# Reshaping a minibinder against a Sulfuracidifex exosome protein

A threonine on one helix of the target, an exosome protein from Sulfuracidifex, lay in the middle of the site, met by two phenylalanines and an aspartate of a 93-residue minibinder. Nothing was measured at the bench: the structures were computed, and each effect was judged from the predicted interface.

Target sequence, possibly a single domain: MSANKERGMKVPSSIEYSALRRYLESEEMKISLLTISVFCHETEDLGKIRKSIELVIPSAVEGEIRSDQVKGHFGNYITLLEYRFSKSLAVKAFQDILNKLSSADMIVIITTLSERMEKSKLYLRFDKQYLVAKGELTLKEGNDVVRIMVSFNGPYKEVIKELKQIASNRAMHNEARSTKLS

Starting binder: MSLVELLAKIFGSEEDLENFAEIAREITKNPSPEKLADLREVIRKLAREYVANSPNRPLIEEVAEALLSMSDEQLLRAADEFAREVLRRARRQ

Structure prediction before any mutation:
Amino acid sequence: MSANKERGMKVPSSIEYSALRRYLESEEMKISLLTISVFCHETEDLGKIRKSIELVIPSAVEGEIRSDQVKGHFGNYITLLEYRFSKSLAVKAFQDILNKLSSADMIVIITTLSERMEKSKLYLRFDKQYLVAKGELTLKEGNDVVRIMVSFNGPYKEVIKELKQIASNRAMHNEARSTKLS
Amino acid sequence: MSLVELLAKIFGSEEDLENFAEIAREITKNPSPEKLADLREVIRKLAREYVANSPNRPLIEEVAEALLSMSDEQLLRAADEFAREVLRRARRQ
């Protein structure tokens, strides 16, 4: 008997991401806000950082962008760059982020959730240098990171359940994700 | 000390431990080299990223080193035993 015949294990399909999206969009308040924030130091190229974010997270081109410049301890300038996404745009941005995560990083997020969730907010940190140099979203602790906050409105338990299903099955069927009717 | 008790020190909550056990069970039901590679990468990241300032760091590093040194067959058996025990304790099956 092959392992594929076990009940309770389903062959993943492109519908898994569609189902998650439909769930998140069924009430526009399930994700109320998503933010992307990063410090750009005086020696860094702000335009390159913005381009890298928008390449990796395509929905970022539709986000509300703000920047605030502050003077650092030694008179150098630091720019805080922030993208904000509300409601359906936040859902799109979240899905862009999930699509870029490796299976291992998705599992790490799920298995460390108690340290990433505060009330209804999920906090993620990604390596800024890998984003700029490699176009990758790679989990990193500490500083020199791109920070993402996802604010859920209401119960997020079903979102987490769907993420666990996707993470456990992702490697077998990632290629079929984009073959829906359009 | 059982493998479950050792691994519980890595995780910040019983829910995190149970989430890991659920994923491990799904991996062991339909294993593949790719899934085992993902599991090894998760172990490496958890041991490296989460435990730098933990009072349990020496123990966690020792456990992670042991798991990462296992063959595919050994790791699969350990994951299966771990997942079964965690889910048995957790009222979930």

That threonine was T111. Binder helices 2 and 3 lay against the target helix carrying it, with helix 2 also reaching a second target helix around K164 and S168. Changes always refer to binder residues, and the starting binder was the first working design.

## Mutant 1: K29R+N30G

Binder K29 had no steady contact, while loop residue N30 rested on target M172. Checked in silico, the pair looked like a downgrade. R29 found no partner and G30 only grazed target E175, so losing the M172 contact may have been the cost.

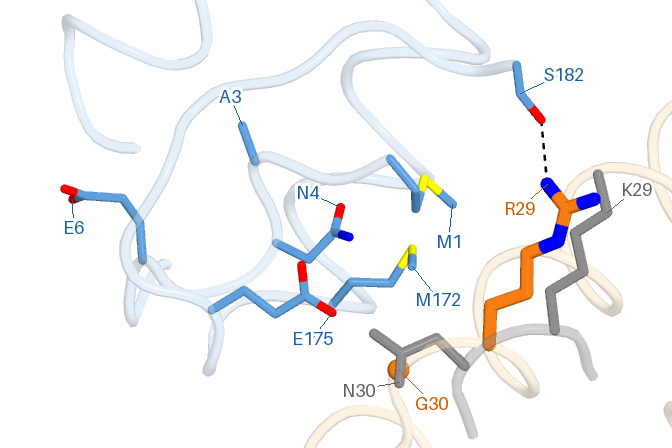
N30G and K29R near target M172 and E175, with old side chains gray, new ones orange and target residues blue. The close-ups each come from a single predicted structure, whose polar contacts are dashed; the text follows the consensus of the predictions, so the two can differ.

## Mutant 2: N19H+S32T+E41D

Binder N19 hydrogen-bonded to target K164 and the I110 backbone, E41 touched target A104, and S32 had no steady partner. Swapping these in gave a much weaker predicted binder, with no reliable placement. A histidine ring may not reproduce the amide's bonds, though E41D could also be responsible.

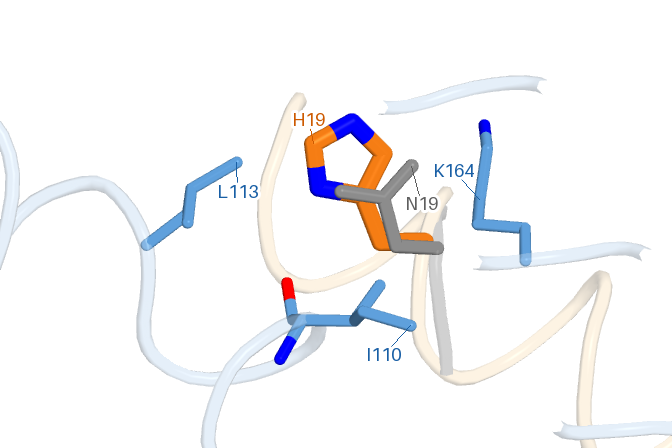
N19H laid onto the earlier pose, beside target I110, L113 and K164.

## Mutant 3: I23D+E26N

Binder I23 lay against target I107 and I110, and E26 against S168. Relative to the working design, predicted affinity fell sharply, and the docking became uncertain. I suspect I23D, which would press a charge against hydrocarbon.

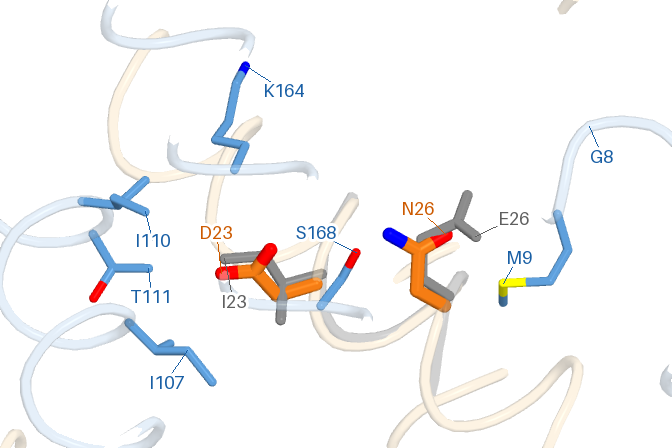
I23D and E26N laid onto the earlier pose, near target I107, I110 and S168.

## Mutant 4: E22R+E49Q

Binder E22 formed a salt bridge with target K164, and E49 touched target E141. In silico this was a large downgrade, with no trustworthy pose. Arginine would replace attraction to K164 with repulsion, the likelier problem of the two.

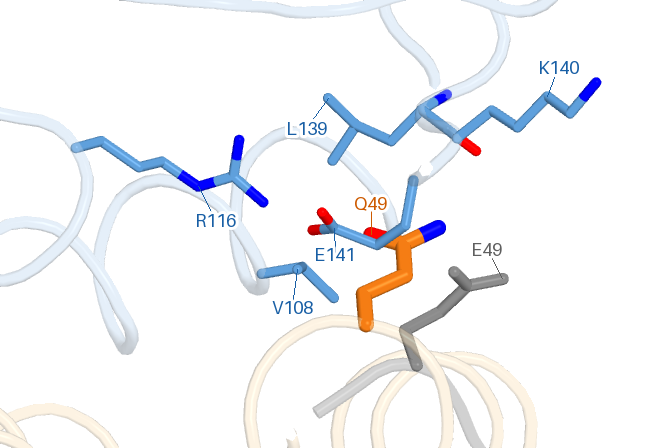
E49Q near target R116 and E141.

## Mutant 5: E22N+I23E+E34Q

Besides the bridging E22 and hydrophobic I23, this changed binder E34, which brushed target A171. The binder ended up far weaker in prediction and could not be placed with confidence. Losing the salt bridge or charging the isoleucine patch could each explain that.

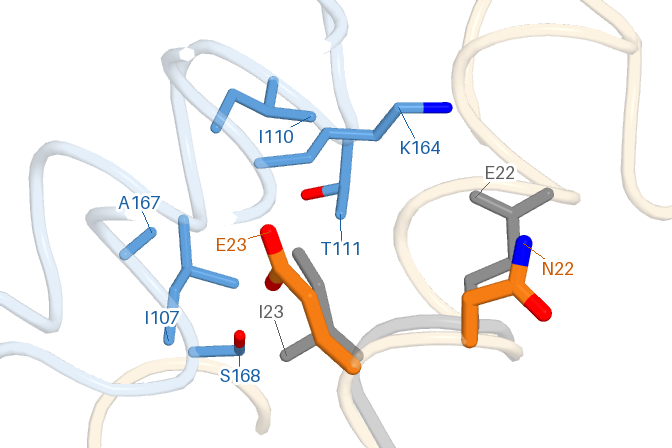
I23E and E22N laid onto the earlier pose, near target I107, I110 and K164.

## Mutant 6: I23F+V42Q+K45R

Binder I23 and V42 shared target I107, with V42 also touching A104 and V108; K45 paired with target D105. Predicted affinity dropped steeply, and no dependable pose emerged. Larger side chains may have crowded this close-fitting surface.

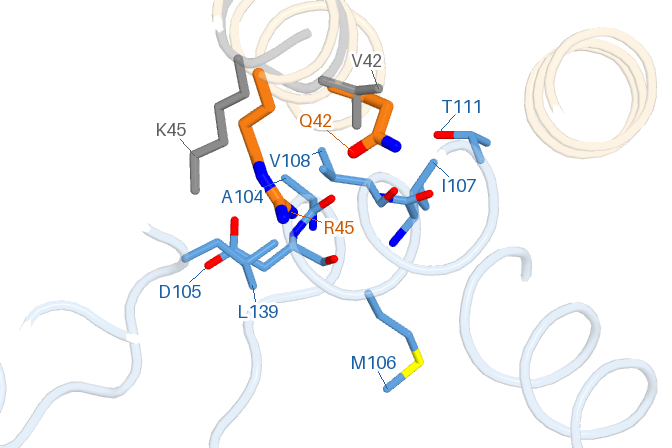
K45R and V42Q laid onto the earlier pose, near target A104, D105, I107 and V108.

## Mutant 7: K35A+D38V+N53H

Binder K35 leaned on target M172, D38 skimmed S103, A104 and A171, and N53 had no steady contact. The computed result was a large upgrade, and this became the working design.

V38 settled against all three of those small target residues. Binder I27 gained target A171 and K45 gained A104, although V42 left V108. A35 kept only faint contacts and H53 had no steady one. Replacing a carboxylate with valine in a largely nonpolar hollow seemed the best explanation, but that change was never isolated.

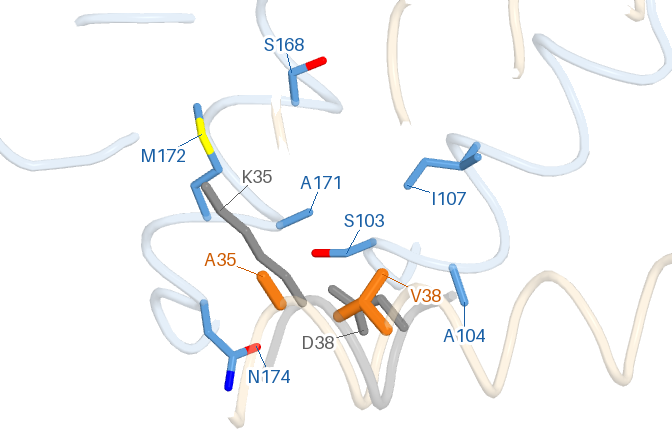
D38V and K35A near target S103, A104, A171 and M172.

## Mutant 8: E22V+N30D

Binder E22 still bridged to target K164, and N30 still touched M172. With both swapped, the model gave a much weaker binder and no convincing pose. Valine could not pair with lysine, and aspartate probably suited methionine poorly.

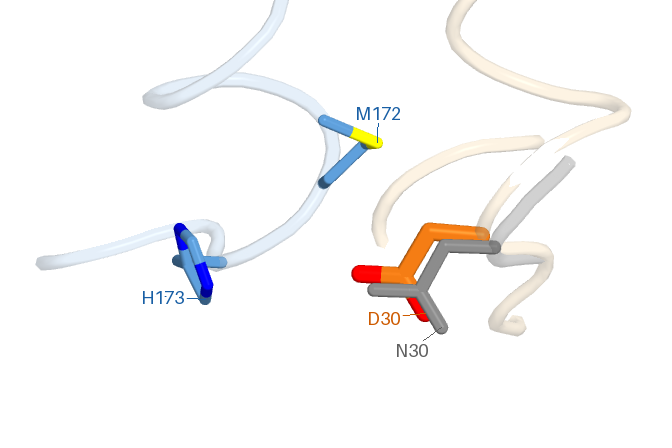
N30D laid onto the earlier pose, beside target M172 and H173.

## Mutant 9: N19D+V42T+E49D

Binder N19 bonded to target I110 and K164, and V42 covered A104 and I107. E49 bridged to target R116 but sat near the like charges of E115 and E141. Modelled affinity was greatly lowered.

The pose shifted. D19 formed a salt bridge with K164 while E22 lost its own, T42 kept only I107, and D49 scarcely reached E141. Aspartate cannot donate a hydrogen bond to a backbone carbonyl, which may explain the loss of I110.

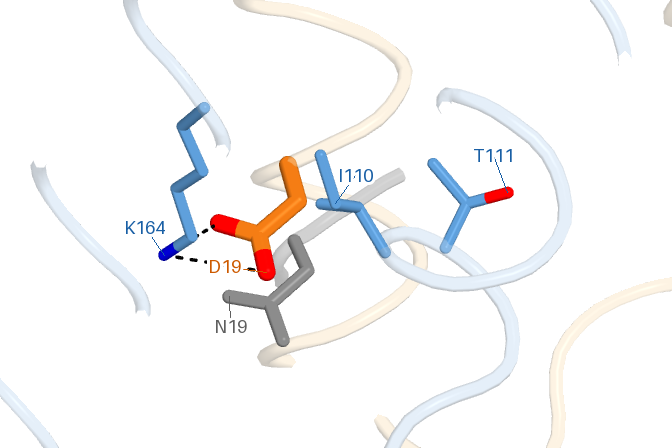
N19D near target I110, T111 and K164.

## Mutant 10: E26N+E49V

Binder E26 touched target S168, while E49 sat among E115, R116 and E141. Checked computationally, this looked like an upgrade, and it became the working design.

N26 hydrogen-bonded to S168, and V49 lay against E141. Binder Y50 gained a bond to the target T111 backbone, and A52 reached E141. The new bonds and relief of acid repulsion plausibly outweighed the lost R116 bridge. Asparagine's success here also supported my suspicion of I23D in mutant 3.

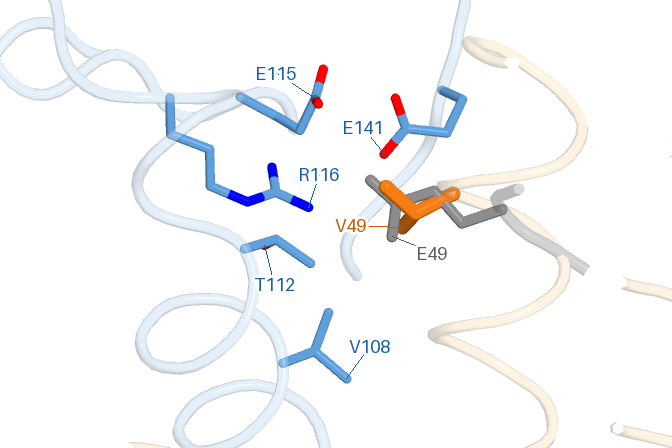
E49V near target E115, R116 and E141.

## Mutant 11: G12S+I23V+K45T

Binder G12 grazed target S114 and E115, I23 touched I107, and K45 spanned A104, D105 and V108. Swapping these in left a weaker predicted binder. S12 gained a hydrogen bond to E115 and V23 retained I107, but T45 kept only V108. The missing D105 salt bridge probably mattered.

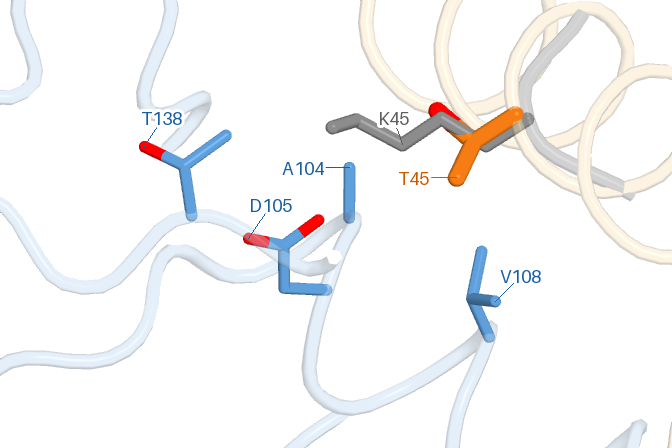
K45T near target A104, D105 and V108.

## Mutant 12: E41D+L46A

Binder E41 rested on target A104, and L46 on V108. Predicted affinity was sharply reduced. D41 kept its contact, but A46 hardly reached V108, and binder A52 and H53 lost target E141. Trimming the leucine may have loosened helix 3, though E41D had also featured in mutant 2.

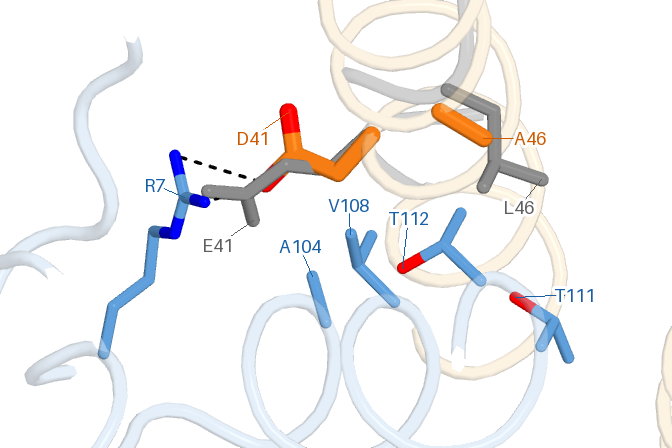
E41D and L46A near target A104, V108 and T112.

## Mutant 13: S13I+N26L

Binder S13 brushed target S114, and N26 hydrogen-bonded to S168. In silico this was a downgrade. I13 made firmer contact with S114, but L26 only skimmed S168 and M172, and binder Y50 lost its bond to target T111. The serine probably preferred a polar partner.

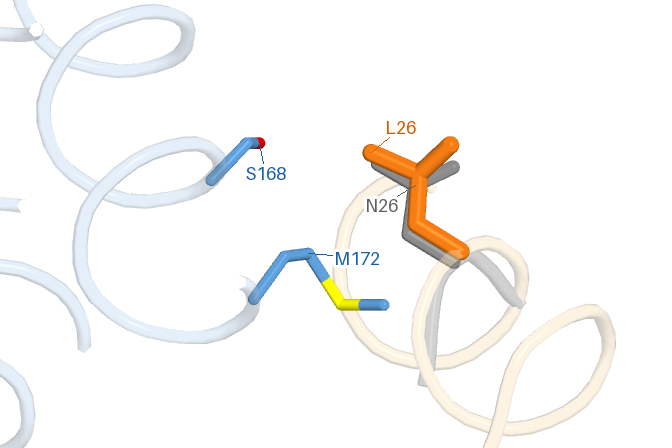
N26L near target S168 and M172.

## Mutant 14: F20H+I23W+V49N

Binder F20, I23 and V49 touched target T111, I107 and E141, respectively. The swaps made a far weaker predicted binder. H20 hydrogen-bonded to T111 and W23 still met I107, but N49 made only faint contacts. The pose shifted, breaking the N26 bond to target S168; tryptophan's bulk may have displaced helix 2.

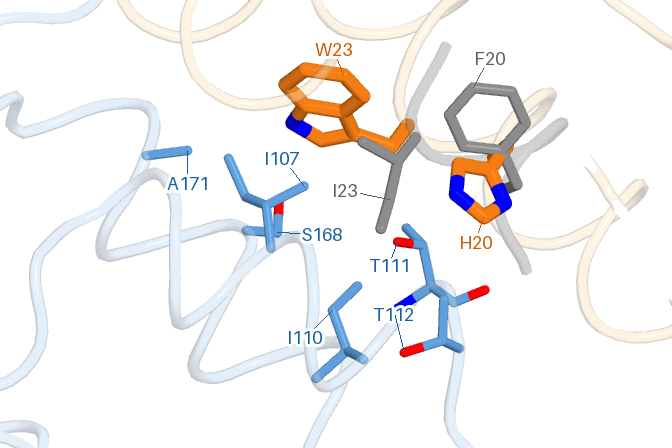
I23W and F20H near target I107, I110 and T111.

## Mutant 15: E22R+V38K+E41D

Binder E22 paired with target K164, V38 filled the hollow by S103, A104 and A171, and E41 touched A104. Computed affinity fell far below the working design's. In a shifted pose, R22 had no steady partner and D41 nearly left A104. K38 bonded to target S103 and the R170 backbone but gave up both alanines. Those bonds apparently could not repay the lost packing and salt bridge.

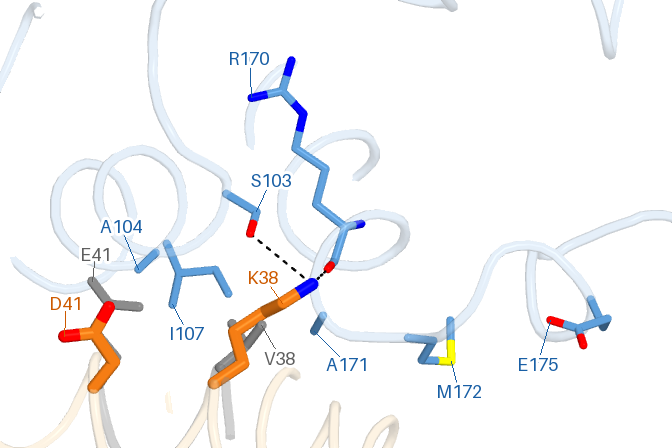
V38K and E41D near target S103, A104, R170 and A171.

## Mutant 16: D16E+E22D+V42P

Binder D16 hydrogen-bonded to target S114 and the L113 and S114 backbone, E22 bridged to K164, and V42 covered A104 and I107. The prediction was a large downgrade, without a credible pose. Proline likely disrupted helix 3, and both acids may have needed their original lengths.

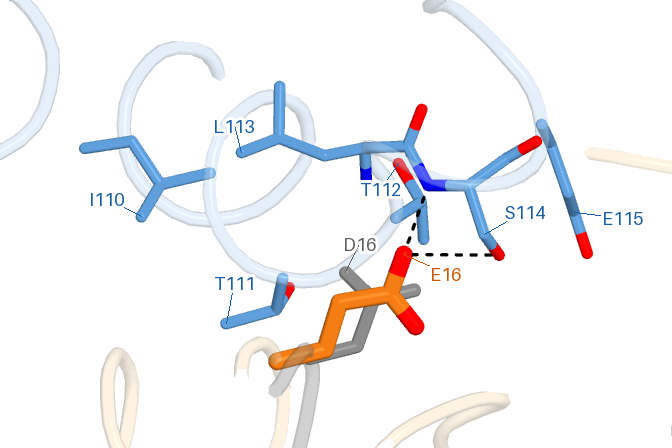
D16E laid onto the earlier pose, near target T111, L113 and S114.

## What this target wants

The best design was mutant 10, carrying K35A+D38V+N53H and E26N+E49V. It had a confidently modelled interface and was predicted to bind far better than the start.

Final binder: MSLVELLAKIFGSEEDLENFAEIARNITKNPSPEALAVLREVIRKLARVYVAHSPNRPLIEEVAEALLSMSDEQLLRAADEFAREVLRRARRQ

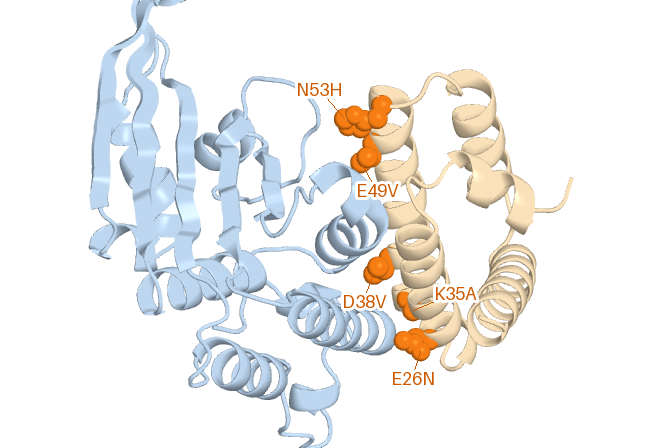
The final complex, with the target pale blue, the binder pale orange and side chains differing from the start as orange spheres.

The predictions favored aliphatic binder residues along the target's A104, I107 and V108 face: I23, V38, V42 and L46, with F20 against T111. Around them they favored precise polar partners: binder D16 for target L113 and S114, N19 for I110 and K164, E22 for K164, N26 for S168, and K45 for D105. Beside target E115 and E141, valine at binder position 49 was preferred to an acid.

Since changes always came in groups, these assignments remain inferences. The predictions argued against charge or aromatic bulk at binder position 23, charge at 38, polar residues or proline at 42, and shortening E41, K45 or L46. Every mutant that replaced E22 was predicted to bind much more weakly.